# Fitting a minibinder to a DinB family protein

The surface that our binder covered was a long, largely hydrophobic stretch of helices, bordered by loops and scattered charges, on a DinB family protein from Flavobacteriaceae. The binder, 90 residues long, met it with two helices. Every structure and binding outcome here came from a predictive model, and none from an assay.

The target sequence: MRNTSGKLAVFCIYHICITQKDLLNYCTKKNYTAPSWPEDYWPKSKAPDSEKEWQELKNQFEQTQKSLIALLKKEETDLLQPVASTKKHSLLREIGLVIEHNAYHGGQLVILLRLLGVIEN

The starting binder: EEEEEEEEDDDEEEEEEEILKALLIILKAVAFNVIILAPQVAIQAKKKIEKIAKGGGKDEKGEKELKELKKAKKKLNIILAVTYYLMILN

We will follow the mutants in order, comparing each with the working design, the best binder up to that point.

## 1. K48Y

We begin on the binder's first helix, where K48 formed a salt bridge with target D78 and lay against target L80. With tyrosine there, the mutant underperformed in silico and was set aside. The model could not place it reliably, so we can only infer that a rigid, bulky ring suited this loop poorly.

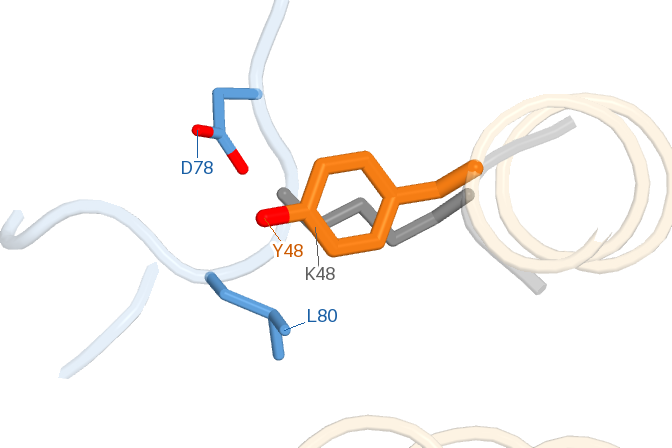
K48Y is shown near target D78 and L80, with the old side chain gray, the new one orange and target residues blue. Here and below, any dashes link polar atoms that lie close in one sampled model; only those that persist from model to model count as bonds in the text.

## 2. L20Y and K75F

Binder L20 rested on target L116 and V118, while binder K75 made a salt bridge with target E100. Replacing both with aromatics left the score about level, and the working design stood. Y20 only grazed V118, and F75 kept contact with E100 without the charge pairing. That salt bridge seemed dispensable, although the replacements could have offset each other.

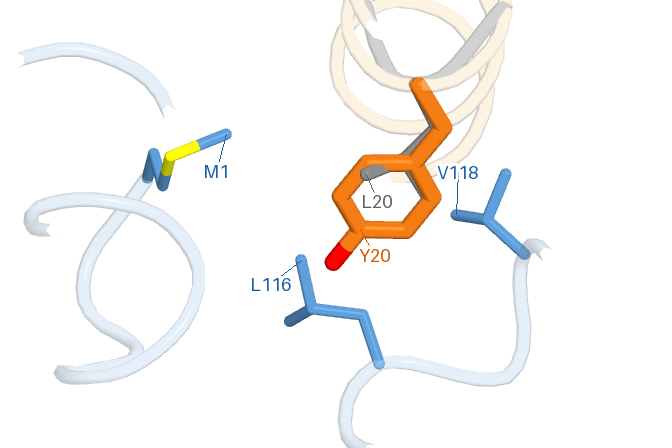
L20Y is shown with target M1, L116 and V118.

## 3. E65R and L69F

On the binder's second helix, E65 and L69 both touched target L80. This mutant reversed the charge of one and enlarged the other. The modelled interface deteriorated sharply, and we kept neither replacement. With no trustworthy placement to inspect, the damage could not be assigned to either one.

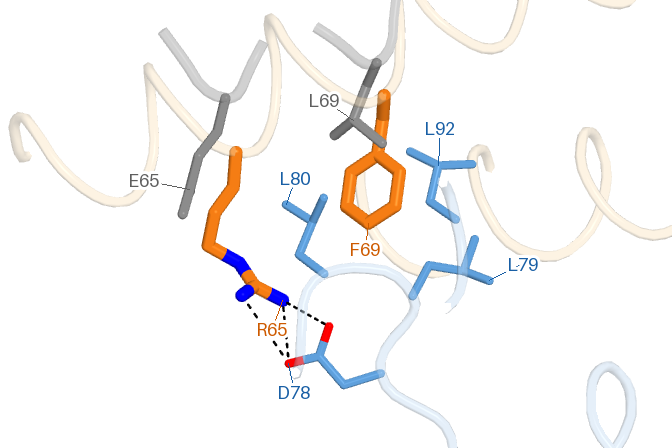
L69F and E65R appear with target D78, L79, L80 and L92.

## 4. L69K

Here binder L69, the neighbor of target L80, became lysine on its own. The mutant was far inferior by the score and was dropped. Its binding position was uncertain, but a charged amine was probably a poor substitute in a leucine-to-leucine contact, where nonpolar surfaces shield each other from water.

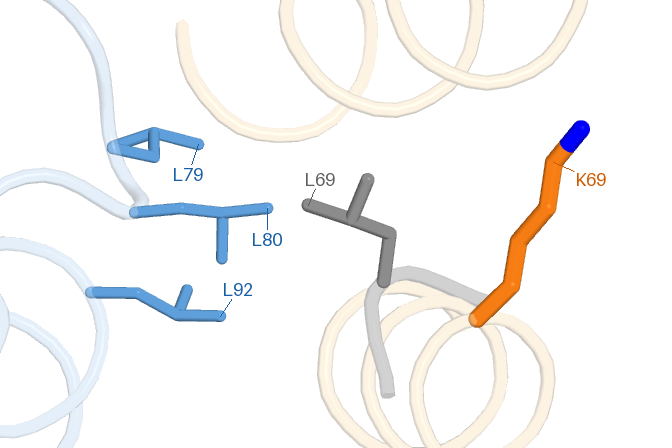
L69K, laid onto the earlier design's pose, is shown with target L79, L80 and L92.

## 5. E65I

Binder E65, also against target L80, was exchanged for isoleucine. This was expected to hurt badly, so glutamate stayed. No dependable complex emerged, and the original contact did not explain why a hydrophobic residue fared so poorly beside a leucine. Perhaps glutamate helped maintain the binder's own helix.

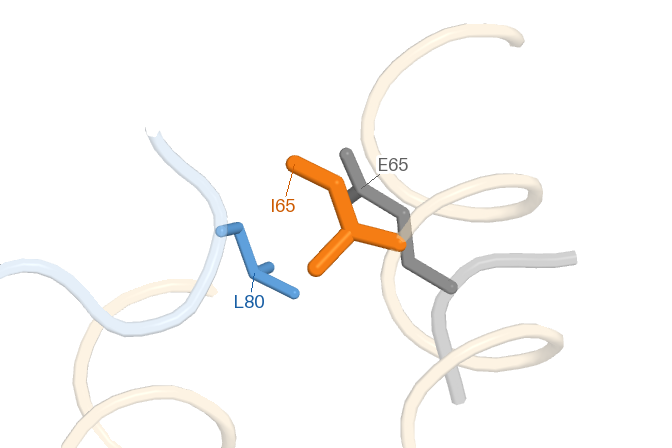
E65I is shown next to target L80.

## 6. E16D

Binder E16 only brushed target N3, near the start of the target chain. Shortening it to aspartate made no real difference in silico and was not adopted. D16 touched target M1, and binder M87 picked up target A103. An acid at this edge apparently could be either length.

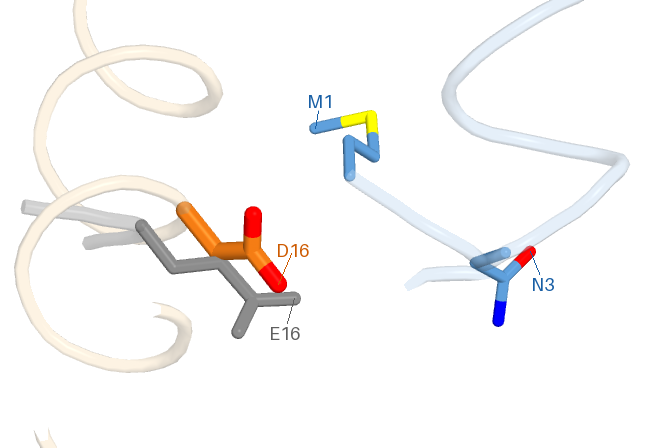
E16D appears beside target M1 and N3.

## 7. L37F

Binder L37 nestled among target L68, I69 and I99. When it became phenylalanine, the modelled interface deteriorated, and leucine was retained. The mutant could not be positioned with confidence. Possibly this aliphatic cluster had too little room for a broad, flat ring.

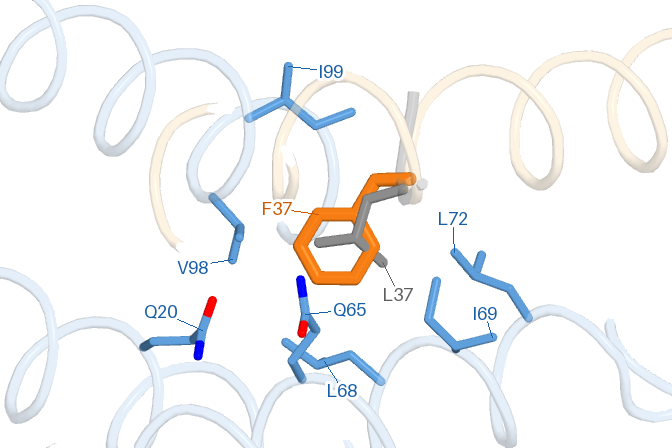
L37F is shown among target Q20, Q65, L68, I69, L72, V98 and I99.

## 8. L20M

We return to binder L20, on target L116 and V118, this time with methionine. The mutant was roughly equal by the score, leaving the working design unchanged. M20 reached the same partners, suggesting that one flexible hydrophobic chain served about as well as another.

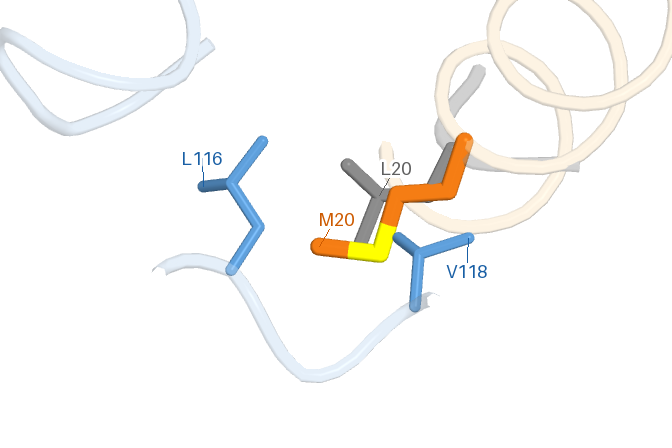
L20M is shown with target L116 and V118.

## 9. I25M and A45P

Binder I25 leaned on target K58, and binder A45 had only glancing contact with target L79. Methionine and proline in their places underperformed severely in silico and were discarded. The model found no convincing arrangement. Proline, which lacks a backbone NH and disrupts helices, was a natural suspect, but neither replacement was tested alone.

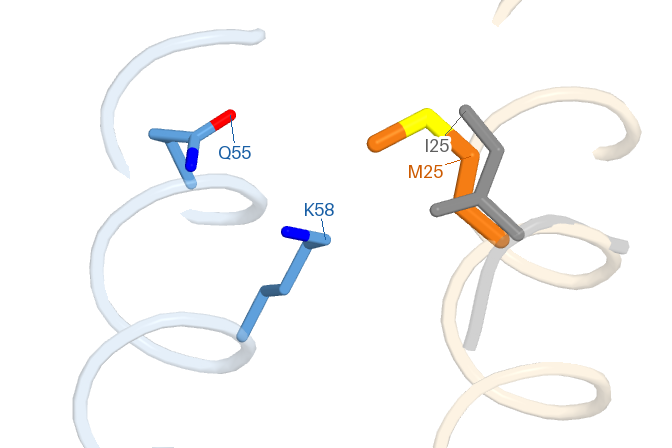
I25M appears near target Q55 and K58.

## 10. I26A and A45G

This mutant trimmed binder I26, which sat against target I13 and W54, and binder A45, at the fringe of target L79. It was inferior by the score and went no further. Its placement was unreliable. Alanine may have left a hydrophobic gap, glycine may have loosened the helix, or both.

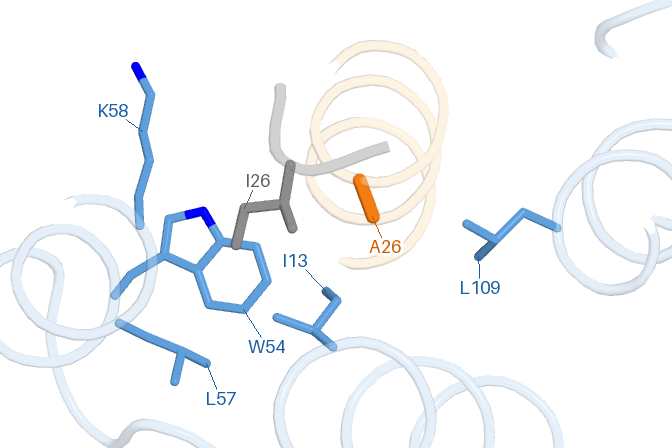
I26A is shown with target I13, W54, L57, K58 and L109.

## 11. K48E

Binder K48, paired with target D78 and touching target L80, now became glutamate. The mutant outperformed the working design in silico and took its place.

E48 lay against target D78 and L79 and hydrogen-bonded to the L79 backbone. Nearby, binder Q44 gained a hydrogen bond to the backbone of target T77, and binder E68 reached target L80, while binder I19 and Q40 lost contacts. The backbone bonds plausibly outweighed having two acids close together. Since both tyrosine and glutamate removed the salt bridge, fit to the loop seemed to matter more than charge pairing.

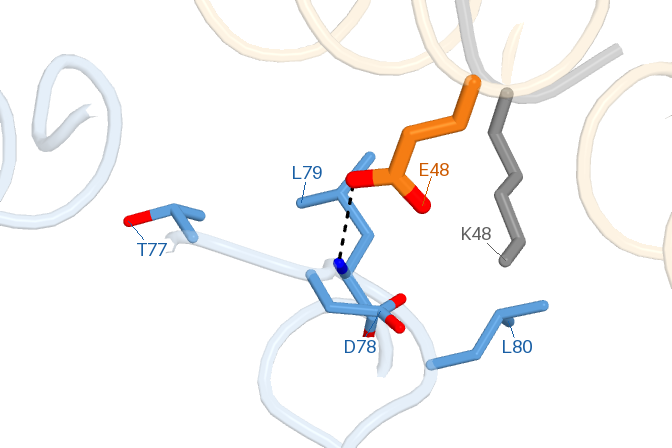
K48E is shown along target T77, D78, L79 and L80.

## 12. L23K and E68M

Binder L23 was surrounded by target A9, V10, I13, W54 and L113, and binder E68 touched target L80 and L92. With lysine and methionine at these positions, the modelled interface deteriorated, so both were rejected. The binder shifted: K23 merely skimmed L113, and M68 scarcely met its partners. A charge in that hydrophobic pocket was a likely cause, though M68 may have contributed.

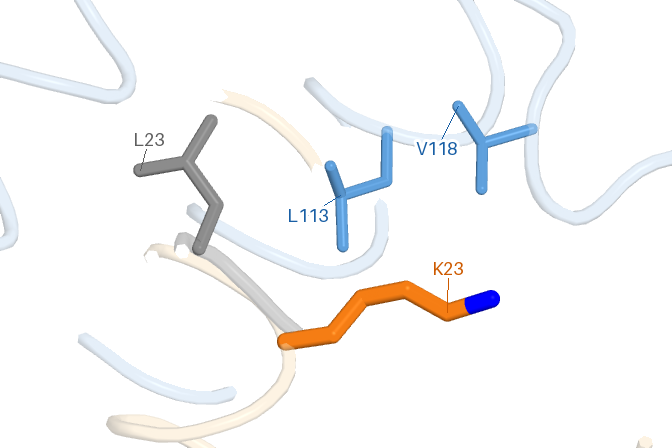
L23K is shown with target L113 and V118, the old binder laid onto the new pose.

## 13. L23Q and V41S

Next, glutamine replaced binder L23 in the same pocket, and serine replaced binder V41, which touched target L72. The pair was expected to hurt greatly and was not kept. No reliable complex was obtained. Both replacements put polar groups against hydrophobic partners, which probably cost favorable burial, but their shares could not be separated.

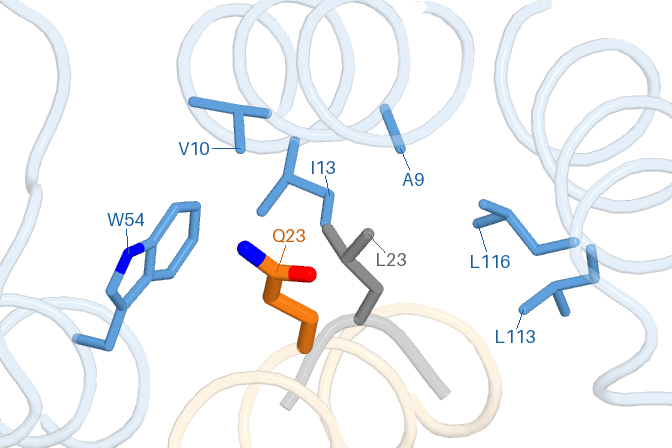
L23Q appears among target A9, V10, I13, W54, L113 and L116.

## 14. Q40E

Binder Q40 was by now only faintly in touch with target L72 and K73. Glutamate there was expected neither to help nor to hurt, and glutamine remained. E40 formed a salt bridge with K73, while binder N90 lost a hydrogen bond to target R114. That trade may have cancelled out, and exposed salt bridges often add little anyway.

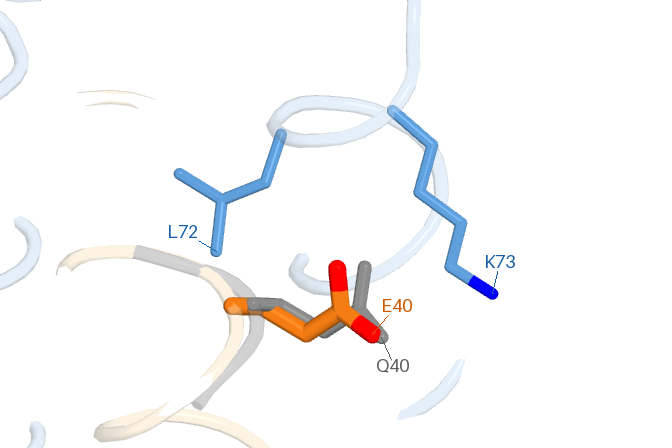
Q40E is shown beside target L72 and K73.

## 15. A22H and N33F

Binder A22 rested on target W54. Binder N33 hydrogen-bonded to target Q20, Q65 and N102 and touched target F61. Carrying histidine and phenylalanine instead, the mutant was far superior by the score and became the working design.

H22 kept the W54 contact, lay along target K58, and hydrogen-bonded to target E51 and K58. F33 gave up the polar network and settled among target Q65, L68, I69, V98 and N102. Binder I19 also gained target A47 and W54, although binder A29, L37 and E68 each lost a contact. Histidine plausibly suited the charged rim and phenylalanine the partly hydrophobic hollow, but the credit belonged to the pair.

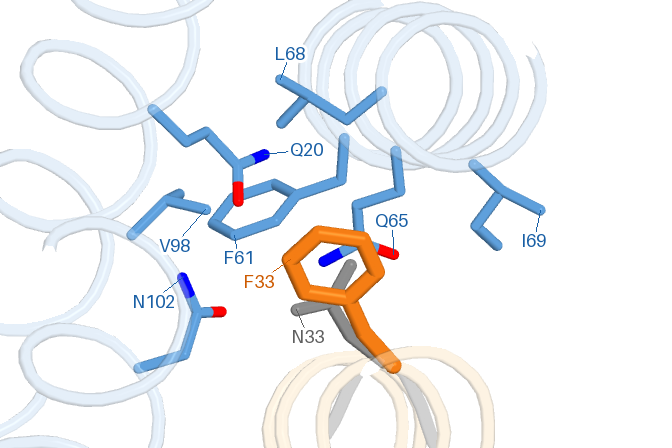
N33F is shown among target Q20, F61, Q65, L68, I69, V98 and N102.

## 16. L20F and V30W

Binder L20 now touched target M1, L116 and V118, and binder V30 fitted against target I16, F61 and N102. Making both aromatic caused the modelled interface to deteriorate steeply, and the working design was kept.

F20 held L116 and V118. W30 left I16 and F61, lying against target N102 and G106 and hydrogen-bonding to the N102 backbone, while binder H22 lost its hold on target K58. Tryptophan may have been too large for the site, though F20 could not be cleared.

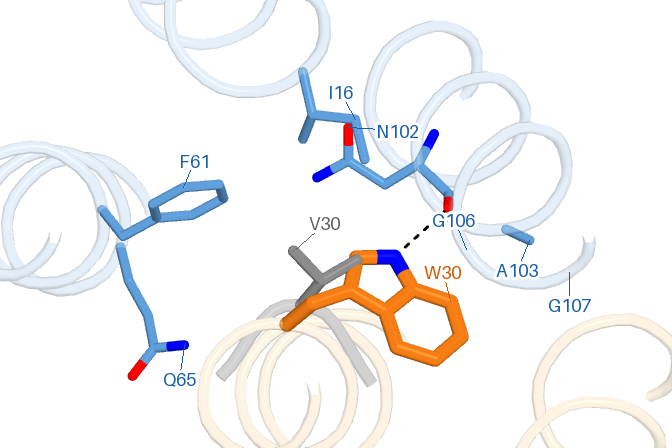
V30W appears with target I16, F61, Q65, N102, A103, G106 and G107.

## 17. I19F and V30I

Binder I19, against target M1, A47 and W54, became phenylalanine, and binder V30, against target I16, F61 and N102, became isoleucine. The mutant performed about the same in silico and was not adopted. I30 preserved valine's contacts, suggesting room for a small extension. F19 added target R2, G6 and V10, but the binder's contacts with M1 and a salt bridge from binder E12 to R2 disappeared, perhaps offsetting any gain.

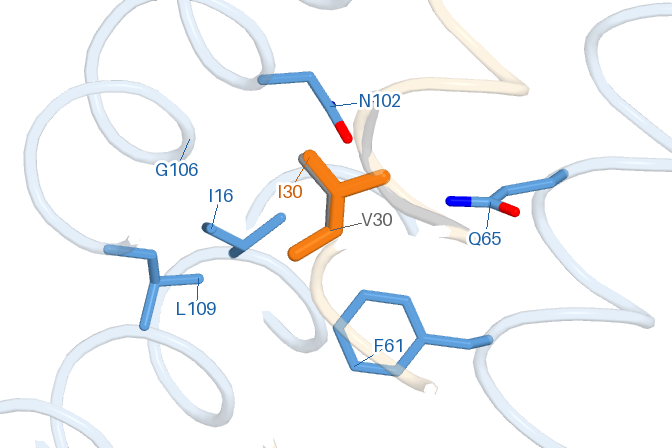
V30I is shown with target I16, F61, Q65, N102, G106 and L109.

## What this target wanted

The best design came from mutant 15 and carried A22H, N33F and K48E. It was far superior to the starting binder by the score, with a confidently predicted interface.

Its sequence: EEEEEEEEDDDEEEEEEEILKHLLIILKAVAFFVIILAPQVAIQAKKEIEKIAKGGGKDEKGEKELKELKKAKKKLNIILAVTYYLMILN

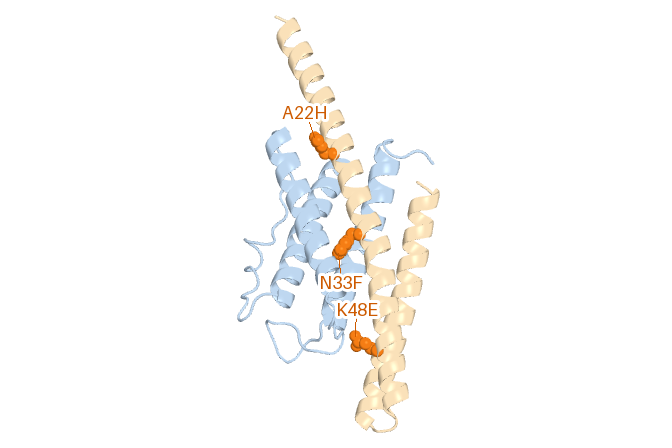
The final complex shows the target in pale blue, the binder in pale orange and the side chains that differ from the start as orange spheres.

The predictions favored a hydrophobic stripe along the binder's first helix. Binder L23 and I26 covered the region around target I13 and W54, a compact V30 met target F61, and L37 and V41 reached toward target L72. They also favored phenylalanine at binder position 33 together with histidine at 22, the former in a partly nonpolar hollow and the latter bonding to target E51 and K58.

At the target loop from T77 to L80, the model preferred glutamate at binder position 48, bonded to the backbone, with binder E65 and L69 left intact. Binder positions 16, 20, 40 and 75 appeared more forgiving, and a salt bridge alone was a poor guide to predicted binding.

The predictions argued against tyrosine at binder position 48, phenylalanine at 37, isoleucine at 65 and lysine at 69. Less directly, because the evidence came from paired replacements, they discouraged polar residues at 23 and 41, alanine at 26, tryptophan at 30, and proline or glycine at 45.